The binder covers a surface of a Skermanella DUF6916 domain-containing protein where several strands lie beside a loop rich in proline and lysine. The strands offer aromatic and aliphatic side chains, while the loop adds positive charge and exposed backbone.

Target sequence: MTDASPDLLVTENFTPLIGQQFSIIHPEVPAEFTLRLTSTYDPSKGASHPKFRKPLTLLFRGPAEPLLLEGAYDIQTEGFGPVRLHIVPTQTPDREENGMGYHICIN

The binder is a nanobody, numbered sequentially along its chain rather than by an antibody scheme.

Starting nanobody sequence: QVQLQESGGGLVQAGGSLRLSCAASGSNSIILEMDWDRQAPGKQRELVATISVDGYTDYADSVKGRFTISRDNAKNTVYLQMNSLKPEDTAVYYCNAVAVDYDDDISEYWGQGTQVTVSS

A model of the two together, with the target as the first chain:
Amino acid sequence: MTDASPDLLVTENFTPLIGQQFSIIHPEVPAEFTLRLTSTYDPSKGASHPKFRKPLTLLFRGPAEPLLLEGAYDIQTEGFGPVRLHIVPTQTPDREENGMGYHICIN
Amino acid sequence: QVQLQESGGGLVQAGGSLRLSCAASGSNSIILEMDWDRQAPGKQRELVATISVDGYTDYADSVKGRFTISRDNAKNTVYLQMNSLKPEDTAVYYCNAVAVDYDDDISEYWGQGTQVTVSS
């Protein structure tokens, strides 16, 4: 396992990974449970008004069920990770259609 | 897609308080961020307060300590509590949301604005 330095947890390293499935390395998480990275949002790069100091937000979609509980998990995908990040379920109005949303905020 | 409706504006004496609300509707979008901006006559729009999906908040220097942004996730509504109001706070206040749409595109949405007038 490789700890990611803060310098590696930047928008430019995540944006190419959009669409990839991340696996979770955790004894209580089934091996087939994956999270697909769907979007990156970096408000520091806003066009019309510089945002205040705000975190980079990564959006993922997982299965509609089961729910992954909020916590720190080691995650990886082809060419990236493992890295330990704090994952939080997001309010997901379209959960039944498109799967459960999760976010990771990197400060 | 996401529709924003502001309320709570009005006329208030300097030193007074107002609470603005912004209700978001639009069943298929994930809200990443909600902001309050304001625009005074003859001035450029400025970002006043922000709350991100993880609850991180920040404020313009001119309002720190006086304004508080908060969120009720159950109602999909964000609030701006404005205390110790000054005539300089007079502006139209706009709610803004950044959301992920059903096709994973990130879009920005604006409300119509609500007038806040602080008399001296």

All structures and changes in binding described here are computed, and none has been measured.

In the starting model, the nanobody's L32, E33, V98 and I106 gather around target Y41, and its E33 and D35 form salt bridges with target K51. Its L47, D58 and A60 lie against target F52, while CDR2 reaches target H103 and C105. Each variant makes one substitution in the incumbent, the best design so far, and is compared with it.

## Variant 1: D58->Y

In CDR2, D58 rests against target F52. Replacing it with tyrosine leaves predicted binding about the same, so the starting design remains the incumbent. The new ring only grazes F52, and the binder's L47 and A60 lose hold of that residue, while its Y102 gains contact with target D94. Two nearby aromatic rings do not necessarily stack.

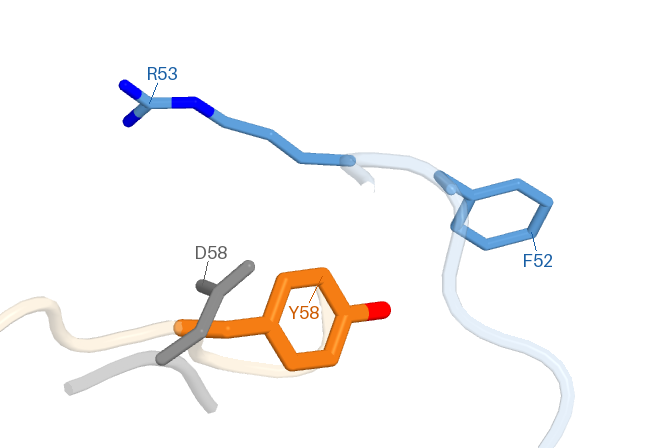
D58->Y near target F52 and R53, with the old side chain gray, the new one orange and target residues blue. The close-ups each come from a single predicted structure, whose polar contacts are dashed; the discussion ignores those that don't recur across predictions.

## Variant 2: V98->W

V98 in CDR3 packs against target Y41. With tryptophan here, the modelled interface neither improves nor deteriorates, and valine stays. W98 meets the same tyrosine, while the binder's L47 loses contact with target K51. The extra bulk seems to fit without finding another partner.

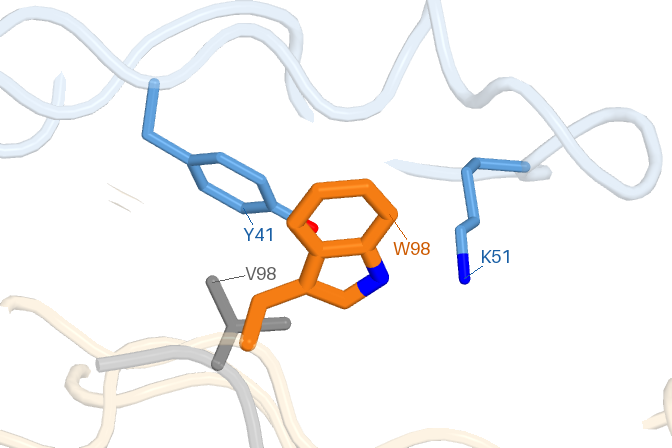
V98->W beside target Y41 and K51.

## Variant 3: I106->F

Further along CDR3, I106 lies against target S39 and Y41. The phenylalanine variant is expected to be a weaker binder and is dropped. F106 contacts target T40 and Y41, and the backbone hydrogen bond between binder D104 and target S39 disappears. The ring may nudge CDR3 away from its seat on this strand.

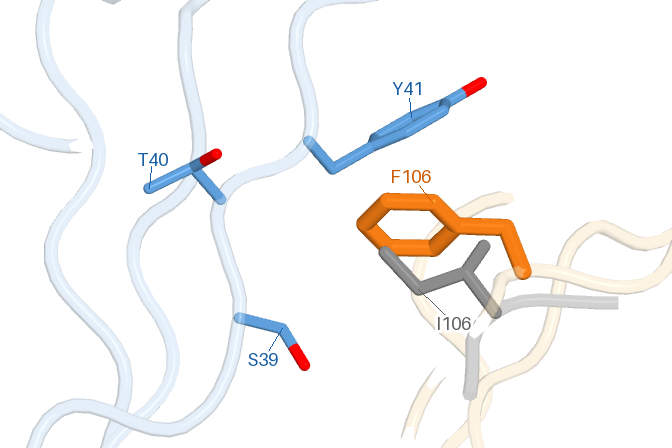
I106->F with target S39, T40 and Y41.

## Variant 4: T50->Q

T50 in CDR2 makes only glancing contact with target F52. Glutamine is predicted to boost binding, and this variant becomes the incumbent. Q50 packs against F52 and hydrogen-bonds to the backbone of target K54, probably because its longer side chain brings an amide within reach of the loop.

The binder also gains hydrogen bonds from D37 to target H49 and from N96 to target K51, and its S52 settles against target P55. Its Y56 and A60 give up contacts with target R53 and F52, respectively. The benefit may therefore come partly from a resettling of the whole loop interface.

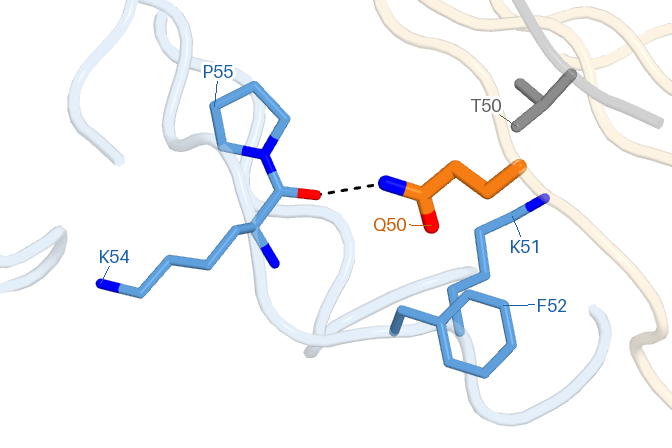
T50->Q with target K51, F52, K54 and P55.

## Variant 5: E108->L

In the incumbent, E108 of CDR3 hydrogen-bonds to target S48 and forms a salt bridge with target K51. Leucine is expected to reduce affinity sharply and is rejected. No reliable pose emerges, so its contacts cannot be described. A hydrocarbon side chain can supply neither interaction, which likely explains the loss.

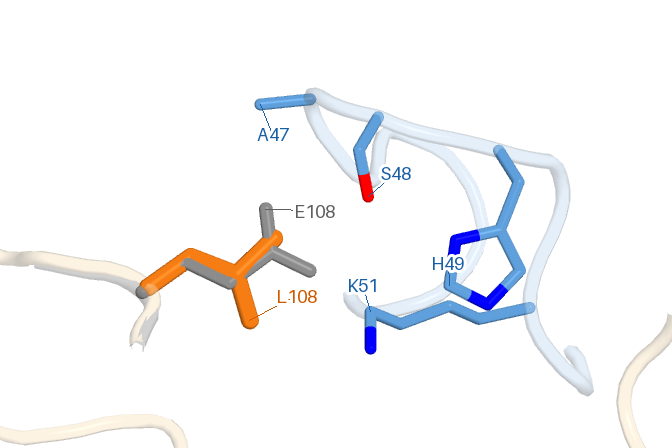
E108->L laid onto the incumbent's pose, with target A47, S48, H49 and K51.

## Variant 6: Y102->H

Y102 in CDR3 packs against target D94 and shares a backbone hydrogen bond with target R61. Histidine makes no appreciable difference to predicted affinity, and the incumbent stands. H102 just brushes target D94 and N98, suggesting that the tyrosine's contacts contribute little.

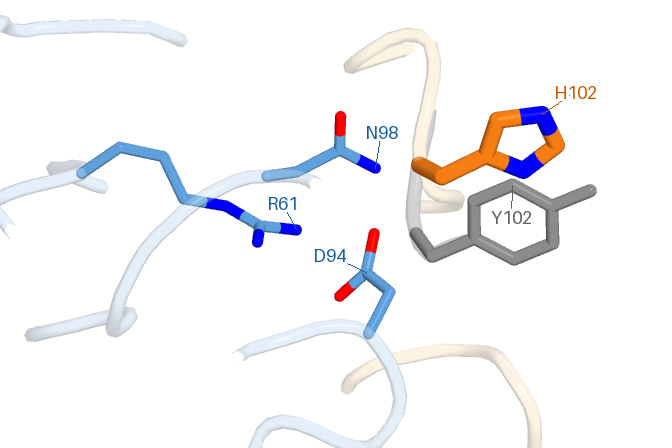
Y102->H near target R61, D94 and N98.

## Variant 7: Y102->W

The same tyrosine, with its contacts to target R61 and D94, now becomes tryptophan. The complex is predicted to be about as stable as before, so Y102 is retained. W102 touches both residues only lightly. Neither a smaller nor a larger ring appears to find a snug site here.

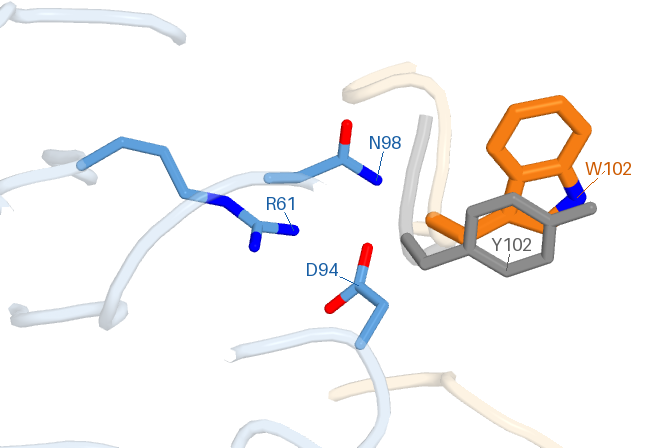
Y102->W near target R61, D94 and N98.

## Variant 8: T57->I

T57 in CDR2 has no persistent contact with the target. Changing it to isoleucine leaves expected affinity essentially level, and threonine is kept. I57 makes no lasting contact either, though other binder residues shift. E33 trades packing on target Y41 for K51, Y56 regains target R53, and Q50 and S52 lose their links to target K54 and P55. Contacts can rearrange with no net effect.

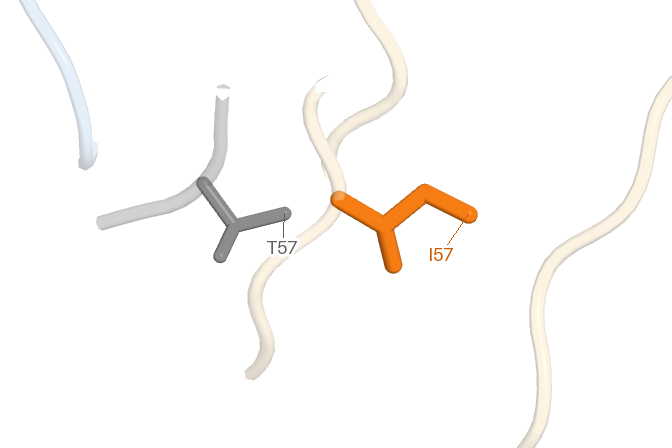
T57->I, with no target residue close enough to be drawn.

## Variant 9: D54->N

D54 in CDR2 packs against target C105 and hydrogen-bonds to target N107. Asparagine is predicted to stabilize the complex, and it joins Q50 in the new incumbent. N54 keeps the C105 contact. The hydrogen bond is absent from this model, though it shows up in later ones, so the contacts do not explain the gain. One possibility is that a neutral amide costs less to bury than a carboxylate while remaining polar.

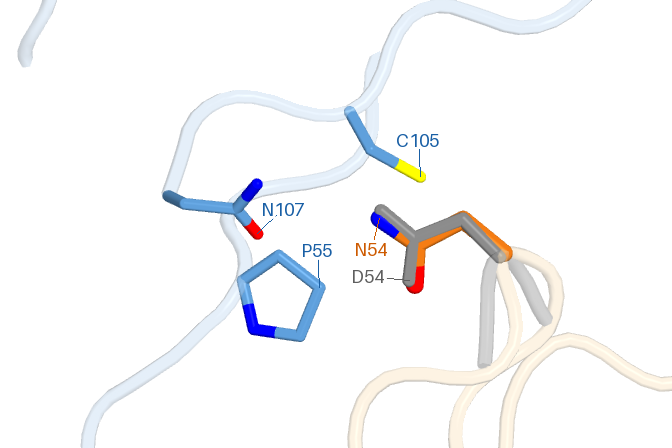
D54->N with target P55, C105 and N107.

## Variant 10: D58->N

The same chemical change is made at binder D58, which lies against target F52. Here it is predicted to diminish binding, and aspartate stays. N58 still packs against F52, and binder Y56 gains contact with target N107, so nothing in the contacts accounts for the decline. Lost charge near a basic loop could matter, but uncharged tyrosine was tolerated in the starting design.

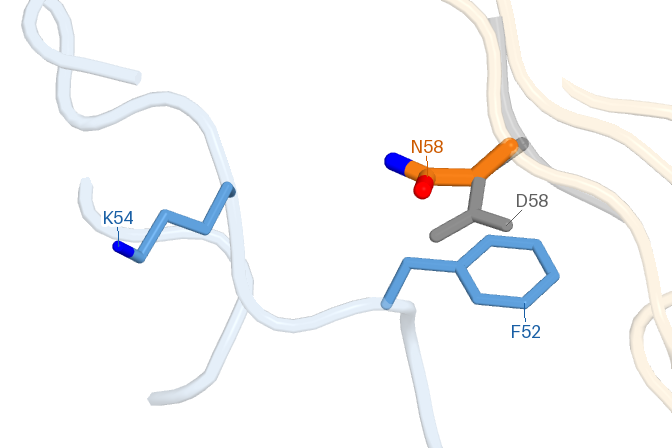
D58->N beside target F52 and K54.

## Variant 11: E33->G

E33 in CDR1 packs against target Y41, hydrogen-bonds to it and forms a salt bridge with target K51. With glycine, the modelled interface deteriorates severely, and the variant is discarded. The nanobody can no longer be placed with confidence. Removing the side chain presumably cuts a link between the target's strand and loop, and may also loosen CDR1.

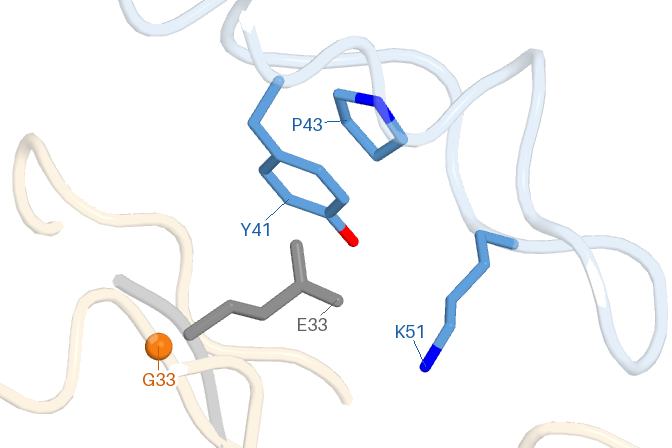
E33->G laid onto the incumbent's pose, with target Y41, P43 and K51.

## Variant 12: V53->I

V53 in CDR2 sits against target H103. Isoleucine is expected to enhance affinity and is carried forward with Q50 and N54. I53 has the same partner, and the gain comes despite the loss of a salt bridge between binder D104 and target R61. The added methylene may fill the space against the histidine ring more completely.

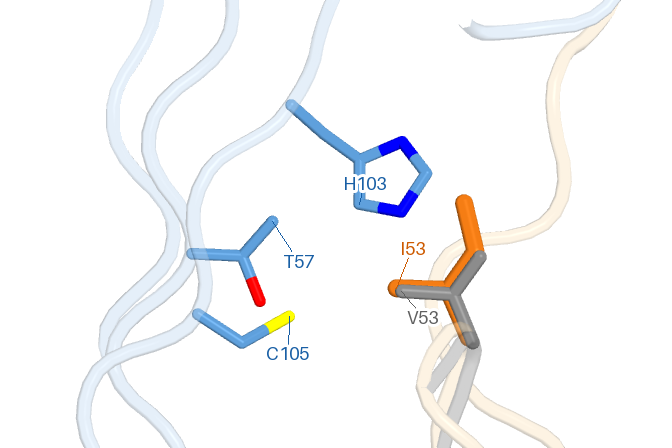
V53->I with target T57, H103 and C105.

## Variant 13: I106->V

In the current incumbent, I106 of CDR3 packs against target Y41. Shortening it to valine has little effect on predicted binding, and isoleucine remains. V106 skims target S39, T40 and Y41, while binder L47 picks up target P50. Taken with the phenylalanine result, this suggests that the position accepts a smaller side chain more readily than a bulky ring.

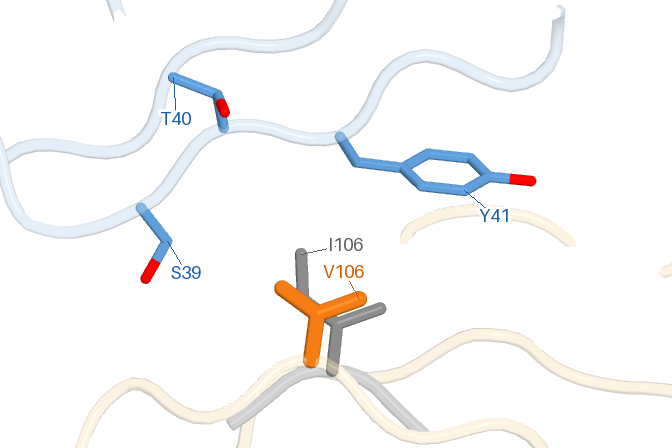
I106->V with target S39, T40 and Y41.

## Variant 14: N54->L

The binder's N54 now contacts target C105 and hydrogen-bonds to target N107. The leucine variant is expected to be a much weaker binder and is set aside. It yields no trustworthy pose. Leucine is similar in size but cannot hydrogen-bond through its side chain, so the three residues tried here point to a preference for a polar, uncharged group.

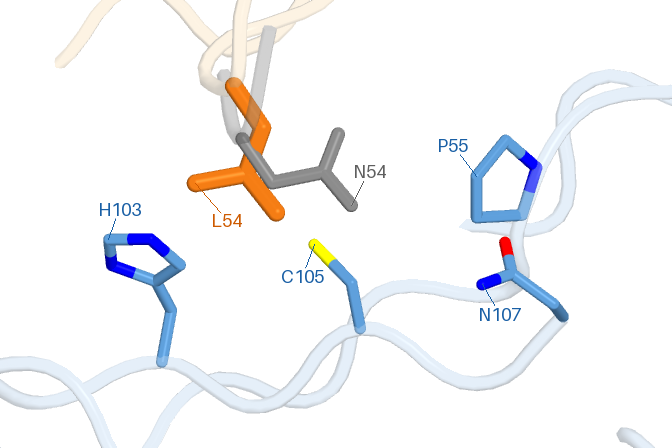
N54->L laid out with target P55, H103, C105 and N107.

## Variant 15: D58->V

Binder D58, still against target F52, is replaced by valine. This is predicted to destabilize the complex, and the incumbent is unchanged. V58 keeps the F52 contact, binder Q50 gains a hydrogen bond to that residue's backbone, and binder Y56 reaches target N107. As with asparagine, the contacts leave the decline unexplained.

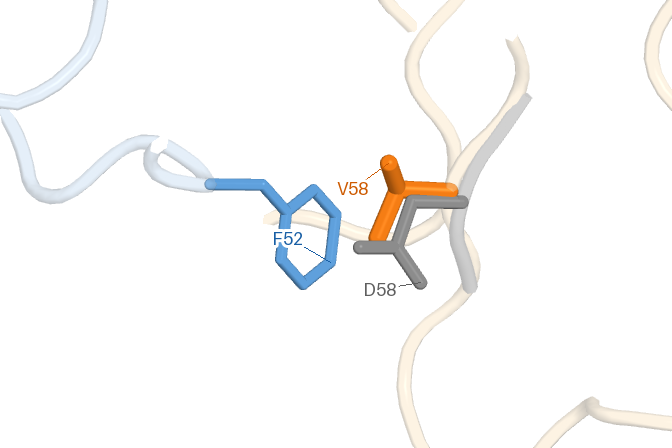
D58->V beside target F52.

## Variant 16: Y102->H

Histidine is tried again at binder Y102, which in this incumbent packs against target D94 and hydrogen-bonds to target E97 and N98. Predicted affinity holds roughly steady, and tyrosine stays. H102 has no stable contact with the target at all, so even these hydrogen bonds seem dispensable, perhaps because water can replace them.

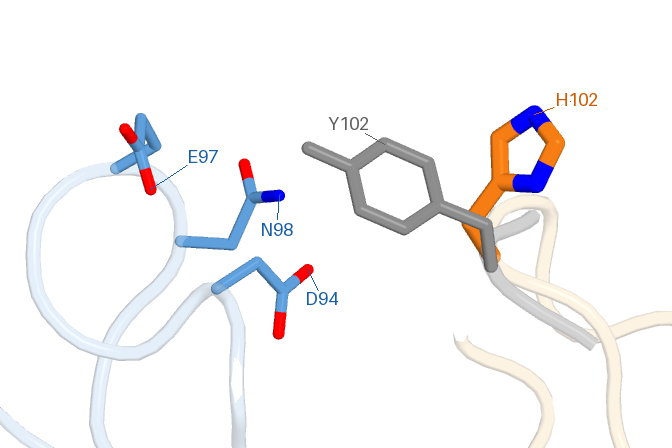
Y102->H near target D94, E97 and N98.

## Variant 17: Y56->M

Y56 in CDR2 lies against target K54 and P55. The methionine variant is expected to bind about as well and is not adopted. M56 packs against target N107 instead, and binder E108 gains a hydrogen bond to the backbone of target S48. The new contacts may simply offset the old.

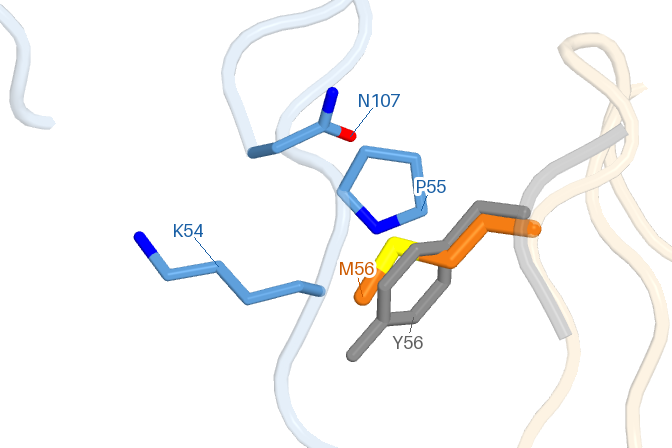
Y56->M with target K54, P55 and N107.

## Variant 18: N28->V

N28 in CDR1 has only a faint contact with target P93. The modelled interface deteriorates with valine, so asparagine is retained. V28 is just as marginal, but contacts change elsewhere. Binder L32, Y102 and D104 gain interactions with target T57, N98 and R61, respectively. Meanwhile, binder E33 stops packing against target Y41, and binder D37 and Q50 lose their hydrogen bonds to target H49 and K54. A change in CDR1 shape may shift the nanobody away from more valuable contacts.

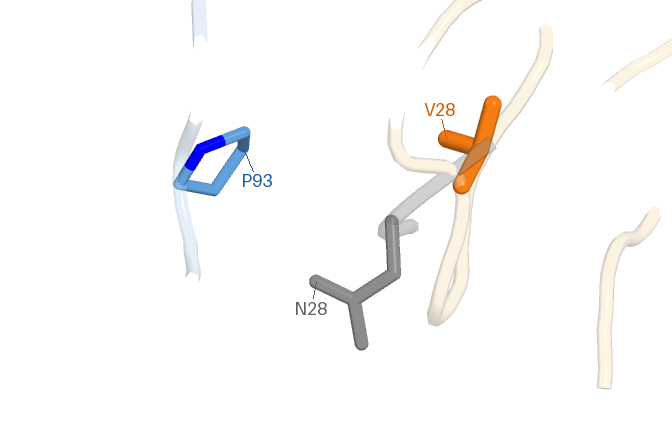
N28->V near target P93.

## Variant 19: I53->T

I53 in CDR2 packs against target H103. Threonine is predicted to diminish binding greatly and is not kept. No dependable pose is found. Threonine resembles valine in shape but has a hydroxyl in place of a methyl, so the order of isoleucine, valine and threonine suggests that this site rewards hydrophobic packing.

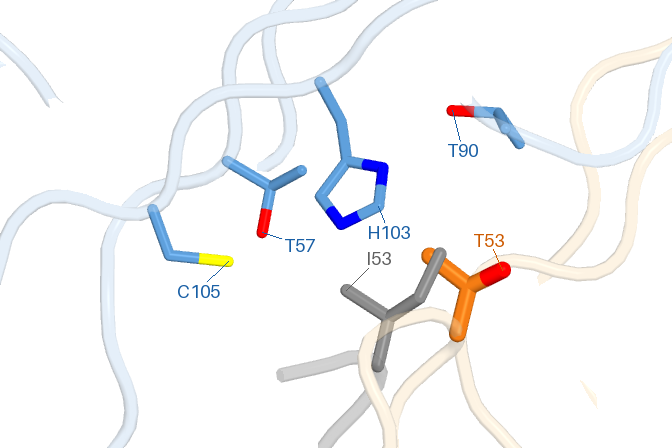
I53->T with target T57, T90, H103 and C105.

## What the target wants from a binder

The best design overall is variant 12, which carries T50->Q, D54->N and V53->I. It is expected to be a far stronger binder than the starting nanobody, although its interface is modelled with only moderate confidence.

Final nanobody sequence: QVQLQESGGGLVQAGGSLRLSCAASGSNSIILEMDWDRQAPGKQRELVAQISINGYTDYADSVKGRFTISRDNAKNTVYLQMNSLKPEDTAVYYCNAVAVDYDDDISEYWGQGTQVTVSS

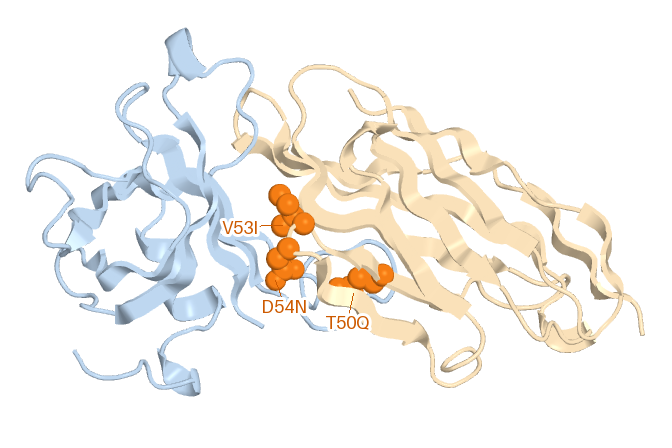
The final complex, with the target pale blue, the binder pale orange and the side chains that differ from the start as orange spheres.

The predictions favor acidic side chains around target K51. Binder E33 and E108 both form salt bridges with it, and E33 also engages target Y41. Binder D35 supplies another salt bridge but was never varied. In CDR2, the predictions favor glutamine at position 50 to reach target F52 and the K54 backbone, hydrophobic isoleucine at 53 against target H103, and a neutral amide at 54 beside target C105 and N107.

Against target Y41, a branched aliphatic residue suits binder position 106, while extra bulk at 98 brings no predicted gain. Binder positions 56, 57 and 102 tolerate the substitutions tried, and nothing tested improves on D58 or N28.

The changes to avoid most, according to the models, are stripping the glutamate from binder position 33 or 108, putting threonine at 53 and putting leucine at 54. Phenylalanine at 106, asparagine or valine at 58, and valine at 28 carry smaller but clear predicted costs.